Redesigning a minibinder against ribosome-binding factor A

Target, bacterial ribosome-binding factor A: MPGYRLDRLTEDIKRELSDIVRGLKDPRISGLVSIVRVDVSNDLSYAKVYVSAVGGDTAQAVEGLKSAAGFARKTLSARLHVRKTPELRFVADDSMEHSAHIAHLLQDIKKDEEHGQI

Starting minibinder, 94 residues: SPRFMREMARIAEEFRDDPEYETLALLVDALERALRLLIRARERGNEEARRKYAETLEALAEYFLRLYAAKRGTEAARRRAEEVMREVREYLAQ

This is the structural model for those sequences.
Amino acid sequence: MPGYRLDRLTEDIKRELSDIVRGLKDPRISGLVSIVRVDVSNDLSYAKVYVSAVGGDTAQAVEGLKSAAGFARKTLSARLHVRKTPELRFVADDSMEHSAHIAHLLQDIKKDEEHGQI
Amino acid sequence: SPRFMREMARIAEEFRDDPEYETLALLVDALERALRLLIRARERGNEEARRKYAETLEALAEYFLRLYAAKRGTEAARRRAEEVMREVREYLAQ
């Protein structure tokens, strides 16, 4: 059943890409990068990968991920043991646009607690 | 600790084998810190701090719960996230 297999592939891609991305060394890929959603095309030709980078610049992370897309696809293919691995298209996730704001909040909370600022 | 805080901690632990667990755990730690600072601000009558940490707690909870719902991708997760977020907002309205 194509829909059933596609859902399984999507989850496998999400899990494996999360691990692959955390191992990448490009300095543009900074902060806590999350694979928020993956949309795989029905013909398996491409996968749209929505990302957010808490503590980093999501736009810069997307640029770094784009430059590593070929490597990520090859690594993914090797891990999934499939003959066709979709082309990876990284985009910033609109629903998580506040990641830079969250990063600032994380830093402020840590400083305020250390200083006893209440 | 409030029920919403325990529920968010439980949600993060459901992802302990996920490569992104560290992100979720970090957010829960920040939520707990924000809650402690909010409670202290309330006890001391510090209105500026109370407003700051109430807004911080709300923003962190919304981000955490949206990330959770997106990672699960199910209607059940979306409803669970909405229920917890409602509890957060009710707590902040007190």

The site combined a strand surface around target L32, S34 and V54 with a helix bearing hydrophobic I102, L105 and I109, followed by acidic D112 and E113. The binder faced it mainly with its second and third helices. All structures and outcomes here were computed, not measured, and real binding may differ. Each trial altered the best design so far, called the baseline.

1. R44D was predicted to destabilize the complex. In the binder's second helix, R44 had rested against target I118 and hydrogen-bonded to its backbone. Aspartate is shorter and cannot donate that bond, which may explain why the variant had no reliable placement.

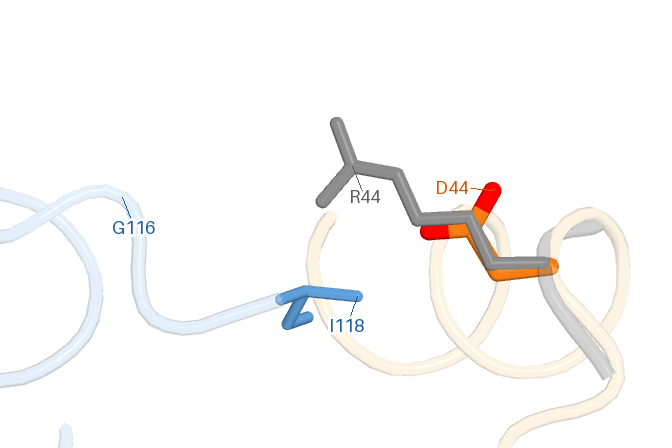
R44D overlaid on the earlier pose near target G116 and I118, with the old side chain gray, the new one orange and target residues blue. In every panel, a dashed line is a polar contact in that particular model; only those that persist from model to model count as bonds in the text.

2. T56I, in the third helix, also lowered predicted stability. The threonine had sat against target L105 and I109. Isoleucine would seem to suit such hydrophobic neighbors, but the binding mode became uncertain, perhaps because there was little room for extra bulk.

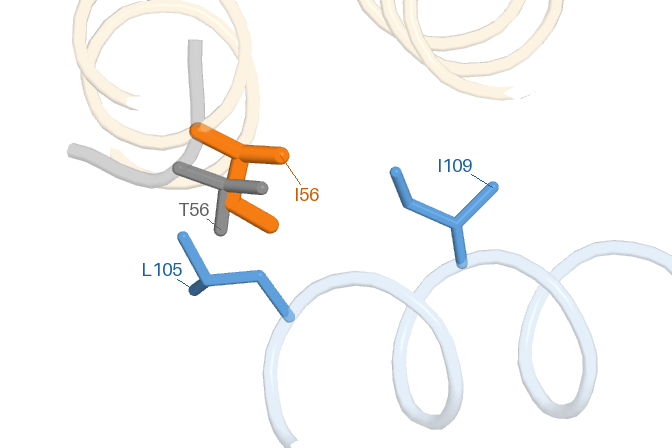
T56I beside target L105 and I109.

3. With L37P/Y63I, the complex was expected to be less stable. Binder L37 had touched target I109, E113 and I118, while Y63 had hydrogen-bonded to target S52 and lain against V54, M96 and I102. Proline tends to break helices and isoleucine lacks the ring and hydroxyl, so either could have unsettled the docking.

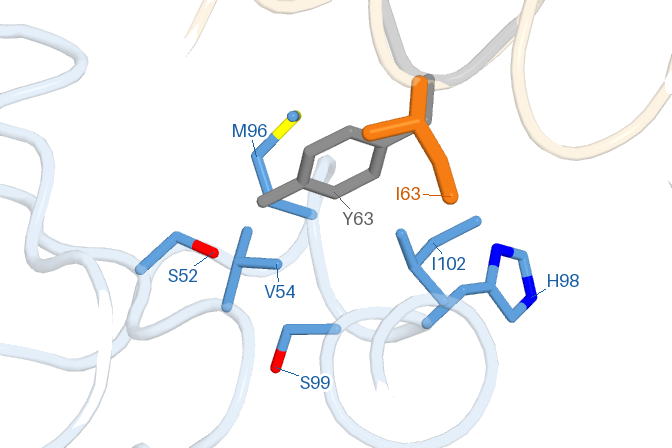
Y63I overlaid on the earlier pose near target S52, V54, M96 and I102.

4. R44L/L67Q destabilized the modelled complex. Leucine could not keep arginine's hydrogen bond to target I118, and glutamine put a polar group where binder L67 had grazed target S34, V36 and M96. No dependable arrangement emerged, and the two effects could not be separated.

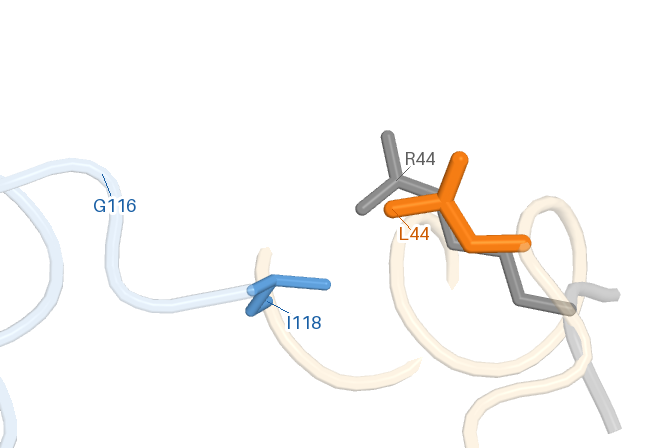
R44L beside target G116 and I118.

5. For E20R, the prediction was a less stable complex. At the start of the second helix, E20 had hydrogen-bonded to target S18, S34 and the I35 backbone. Replacing an acceptor with a longer, positive donor probably disrupted this network, and the binder's position became unclear.

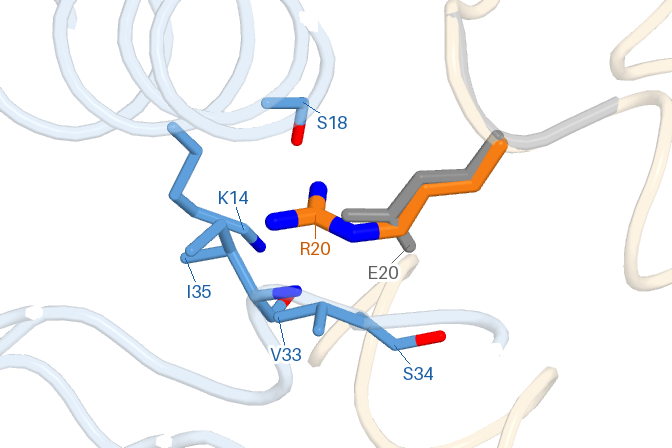
E20R overlaid on the earlier pose near target K14, S18, S34 and I35.

6. Y63S was predicted to destabilize the complex. Serine kept a hydroxyl but lacked the reach toward target S52 and the ring that had covered V54, M96 and I102. This change alone left the docking uncertain, suggesting that the large side chain mattered.

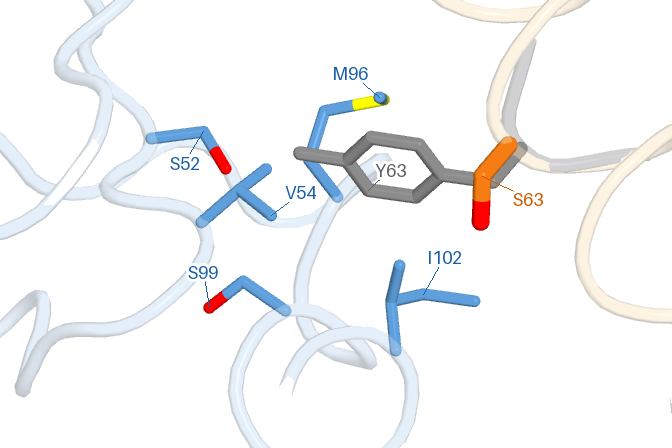
Y63S overlaid on the earlier pose near target S52, V54, M96 and I102.

7. R40Q reduced computed stability, so the starting design remained the baseline. From the second helix, R40 had leaned on target I118. The shorter, neutral glutamine may have offered less surface and less attraction to this acidic region, though no trustworthy structure was available to show it.

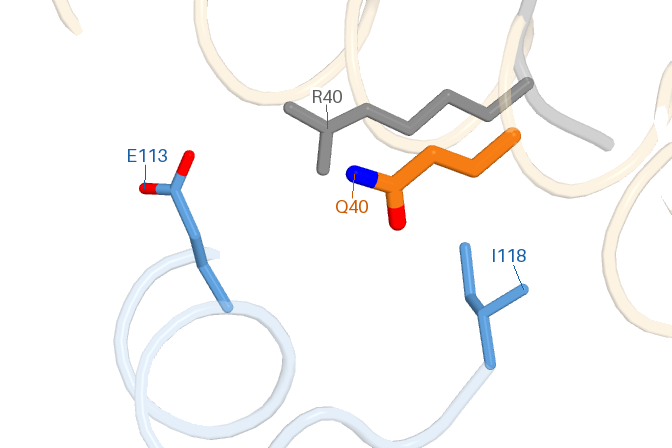
R40Q beside target E113 and I118.

8. L26F/A30F/K71Y was predicted to stabilize the complex greatly and became the baseline. In the second helix, F26 kept leucine's contact with target L32 and added V54 and L106. F30 settled against target L106, I109 and K110, where alanine had only brushed the first two. In the third helix, Y71 traded a backbone hydrogen bond with target K14 for a bond to S34 and contact with V36.

Elsewhere, binder E20 left target S18 and formed a salt bridge with K14, binder E22 met target L32, and binder P19 lost target D19. The rings plausibly filled underused hydrophobic surface, but no single change could be credited.

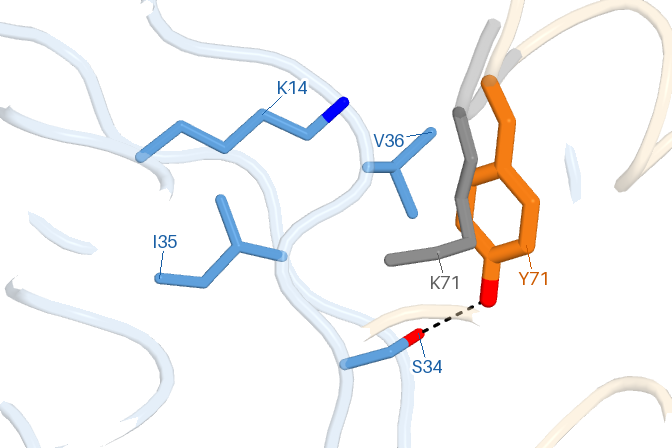
K71Y among target K14, S34, I35 and V36.

9. A70G sharply destabilized the predicted complex. This third-helix alanine had only skimmed target V36, and glycine made similarly faint contact with K14. However, binder E20 lost its salt bridge to target K14, and binder Y71 lost its packing on V36. A more flexible helix may have loosened these contacts.

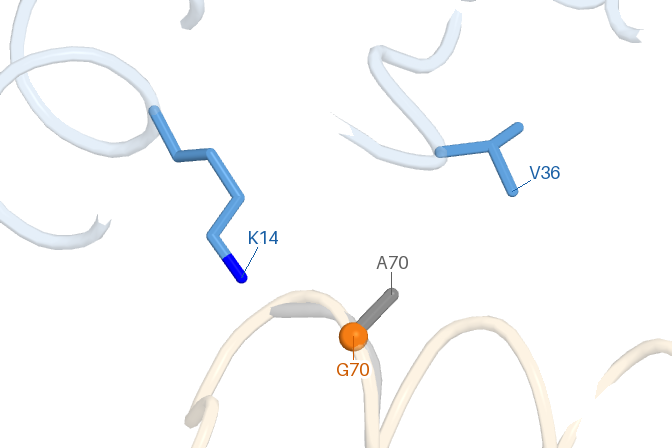
A70G near target K14 and V36, with the old binder overlaid on the new pose.

10. A70G/L92V likewise gave a large drop in predicted stability. The G70 backbone now hydrogen-bonded to target K14, yet the same E20 and Y71 contacts disappeared. Position 92, in the binder's fourth helix, had no lasting contact with the target as either residue, and valine offered no evident rescue.

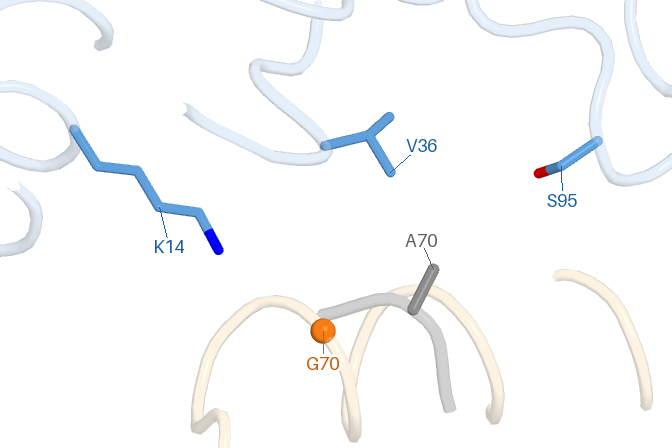
A70G near target K14, V36 and S95.

11. E43R/A70G stabilized the modelled complex, and both changes were carried forward. Position 43, in the second helix, made no persistent target contact before or after, and G70 only grazed target K14 and V36. The gains lay elsewhere: binder L60 reached target L105, and binder R66 formed salt bridges with target D93 and D94.

Since A70G alone had fared badly, E43R apparently made the difference, perhaps by making the binder more positive opposite an acidic surface. It was never tried alone, so the value of glycine remained unknown.

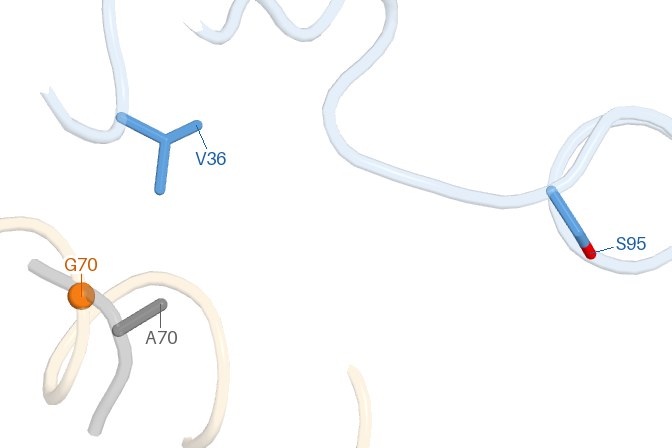
A70G near target V36 and S95.

12. R33Y/G70Y was expected to destabilize the complex severely. Binder R33, in the second helix, had formed a salt bridge with target E113 that neutral tyrosine could not replace. The other tyrosine may have crowded the space near target V36. Either could account for the lack of a well-defined pose.

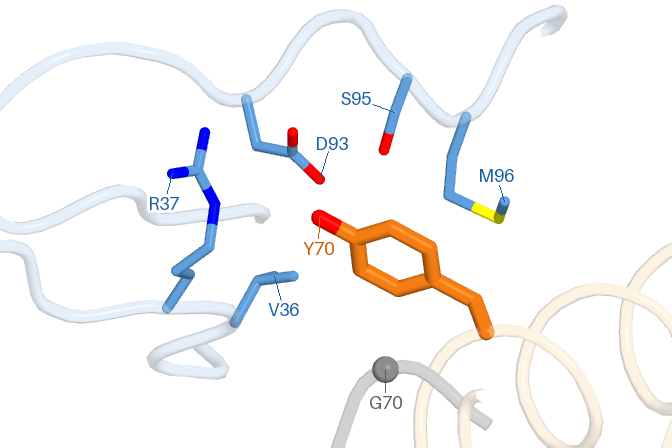
G70Y near target V36, R37, D93, S95 and M96.

13. D18E was predicted to stabilize the complex and joined the baseline. It lengthened a binder loop side chain by one carbon while keeping its charge. Neither residue engaged the target consistently, so the contacts did not explain the gain.

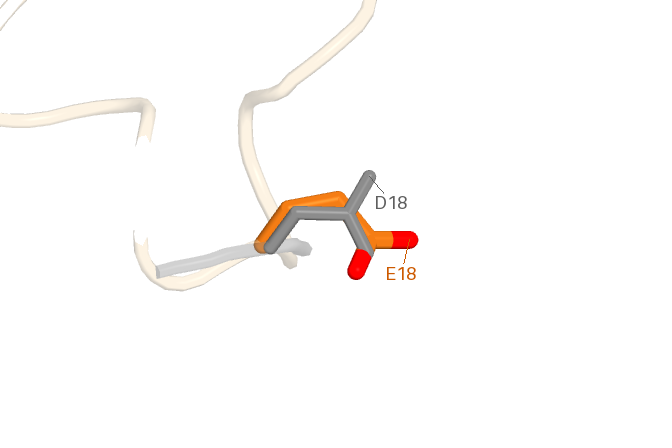
D18E in the binder, with no target residue close enough to be drawn.

14. R33H/A34Y/Y63W made the computed complex far less stable. Mostly neutral histidine was a poor substitute for arginine opposite target E113. Larger side chains also replaced binder A34, which had lightly touched target I109, and Y63, which had covered V54 and I102. Lost charge, crowding or both may have prevented a clear fit.

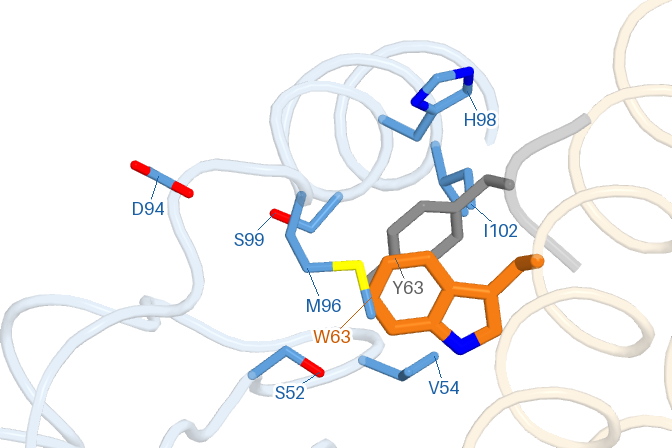
Y63W among target S52, V54, M96, H98 and I102.

15. Strong destabilization was predicted for Y63M/Y71L. Binder Y63 had rested on target V54 and I102. Binder Y71 had lain along target S34, I35 and V36, hydrogen-bonding to S34 and, through the backbone, to K14. Both replacements were hydrophobic, yet the binder could not be placed reliably, suggesting that ring shape or a hydroxyl mattered at one or both positions.

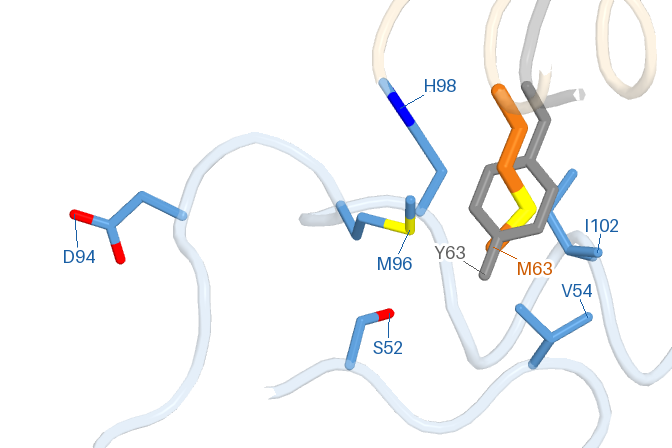
Y63M among target S52, V54, M96 and I102.

16. R33M/L37F/L67F greatly destabilized the modelled complex. Methionine removed the charge paired with target E113. Phenylalanines replaced binder L37, which had fitted against target I109 and E113, and L67, which had met V36. The docking became ambiguous, possibly because of the missing salt bridge or because leucine already filled those spaces.

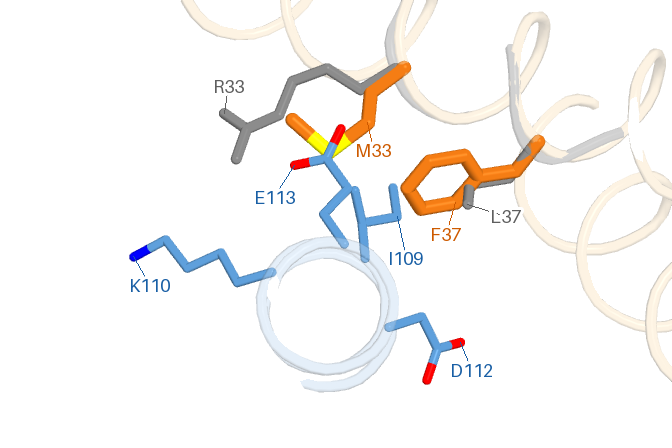
R33M/L37F overlaid on the earlier pose near target I109, K110, D112 and E113.

17. R66D was predicted to destabilize the complex markedly. This third-helix position lost its salt bridges to target D93 and D94, which would likely repel aspartate. Binder Y71 also lost its backbone bond to target K14 and its packing on V36. New contacts from binder E22, T23 and Y63 to target R22, S34 and H98, respectively, did not compensate.

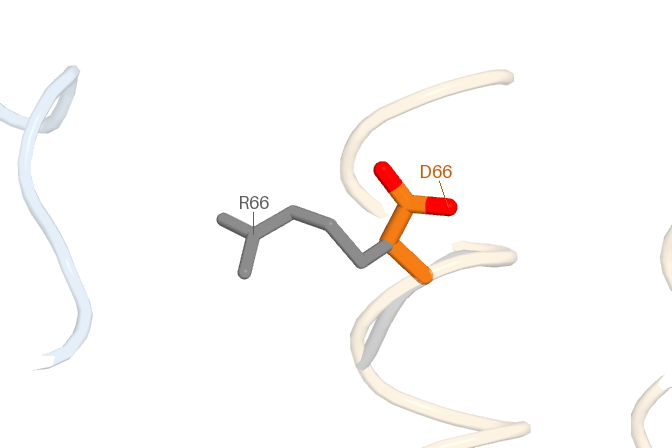
R66D with the old binder overlaid on the new pose and no target residue close enough to be drawn.

The best design came from trial 13 and carried D18E/L26F/A30F/E43R/A70G/K71Y. Its complex was predicted to be far more stable than the starting one, with a confidently modelled interface.

Final sequence: SPRFMREMARIAEEFRDEPEYETLAFLVDFLERALRLLIRARRRGNEEARRKYAETLEALAEYFLRLYAGYRGTEAARRRAEEVMREVREYLAQ

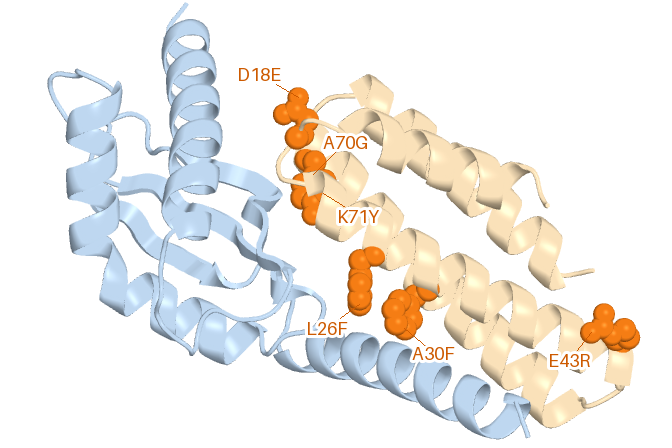
The final complex, with the target pale blue, the binder pale orange and side chains that differ from the start shown as orange spheres.

Against this target, the predictions favored a hydrophobic center rich in aromatic rings. Binder F26 and Y63 linked the target's strands to its helix, F26 through L32, V54 and L106, and Y63 through V54 and I102. Binder F30 covered target L106, I109 and K110, with the smaller L37, T56 and L60 lining the same helix. Binder Y71 supplied both a ring and a hydrogen bond at target S34 to V36, supported by L67.

At the edges, the predictions favored positive side chains opposite acids: binder R33 and R36 at target E113, K52 at D112, and R66 at D93 and D94. Binder E18 and R43 were favored without steady contact, the latter only tested alongside G70.

The predictions argued against reversing the charge at binder positions 20, 44 or 66, and against R40Q, T56I, Y63S, or G70 without R43. Every variant that replaced R33, L37 or L67 also fared worse, though always with other changes present. Added bulk was favored in the combination at positions 26, 30 and 71, but not in the combinations that enlarged 34, 37, 63, 67 or 70.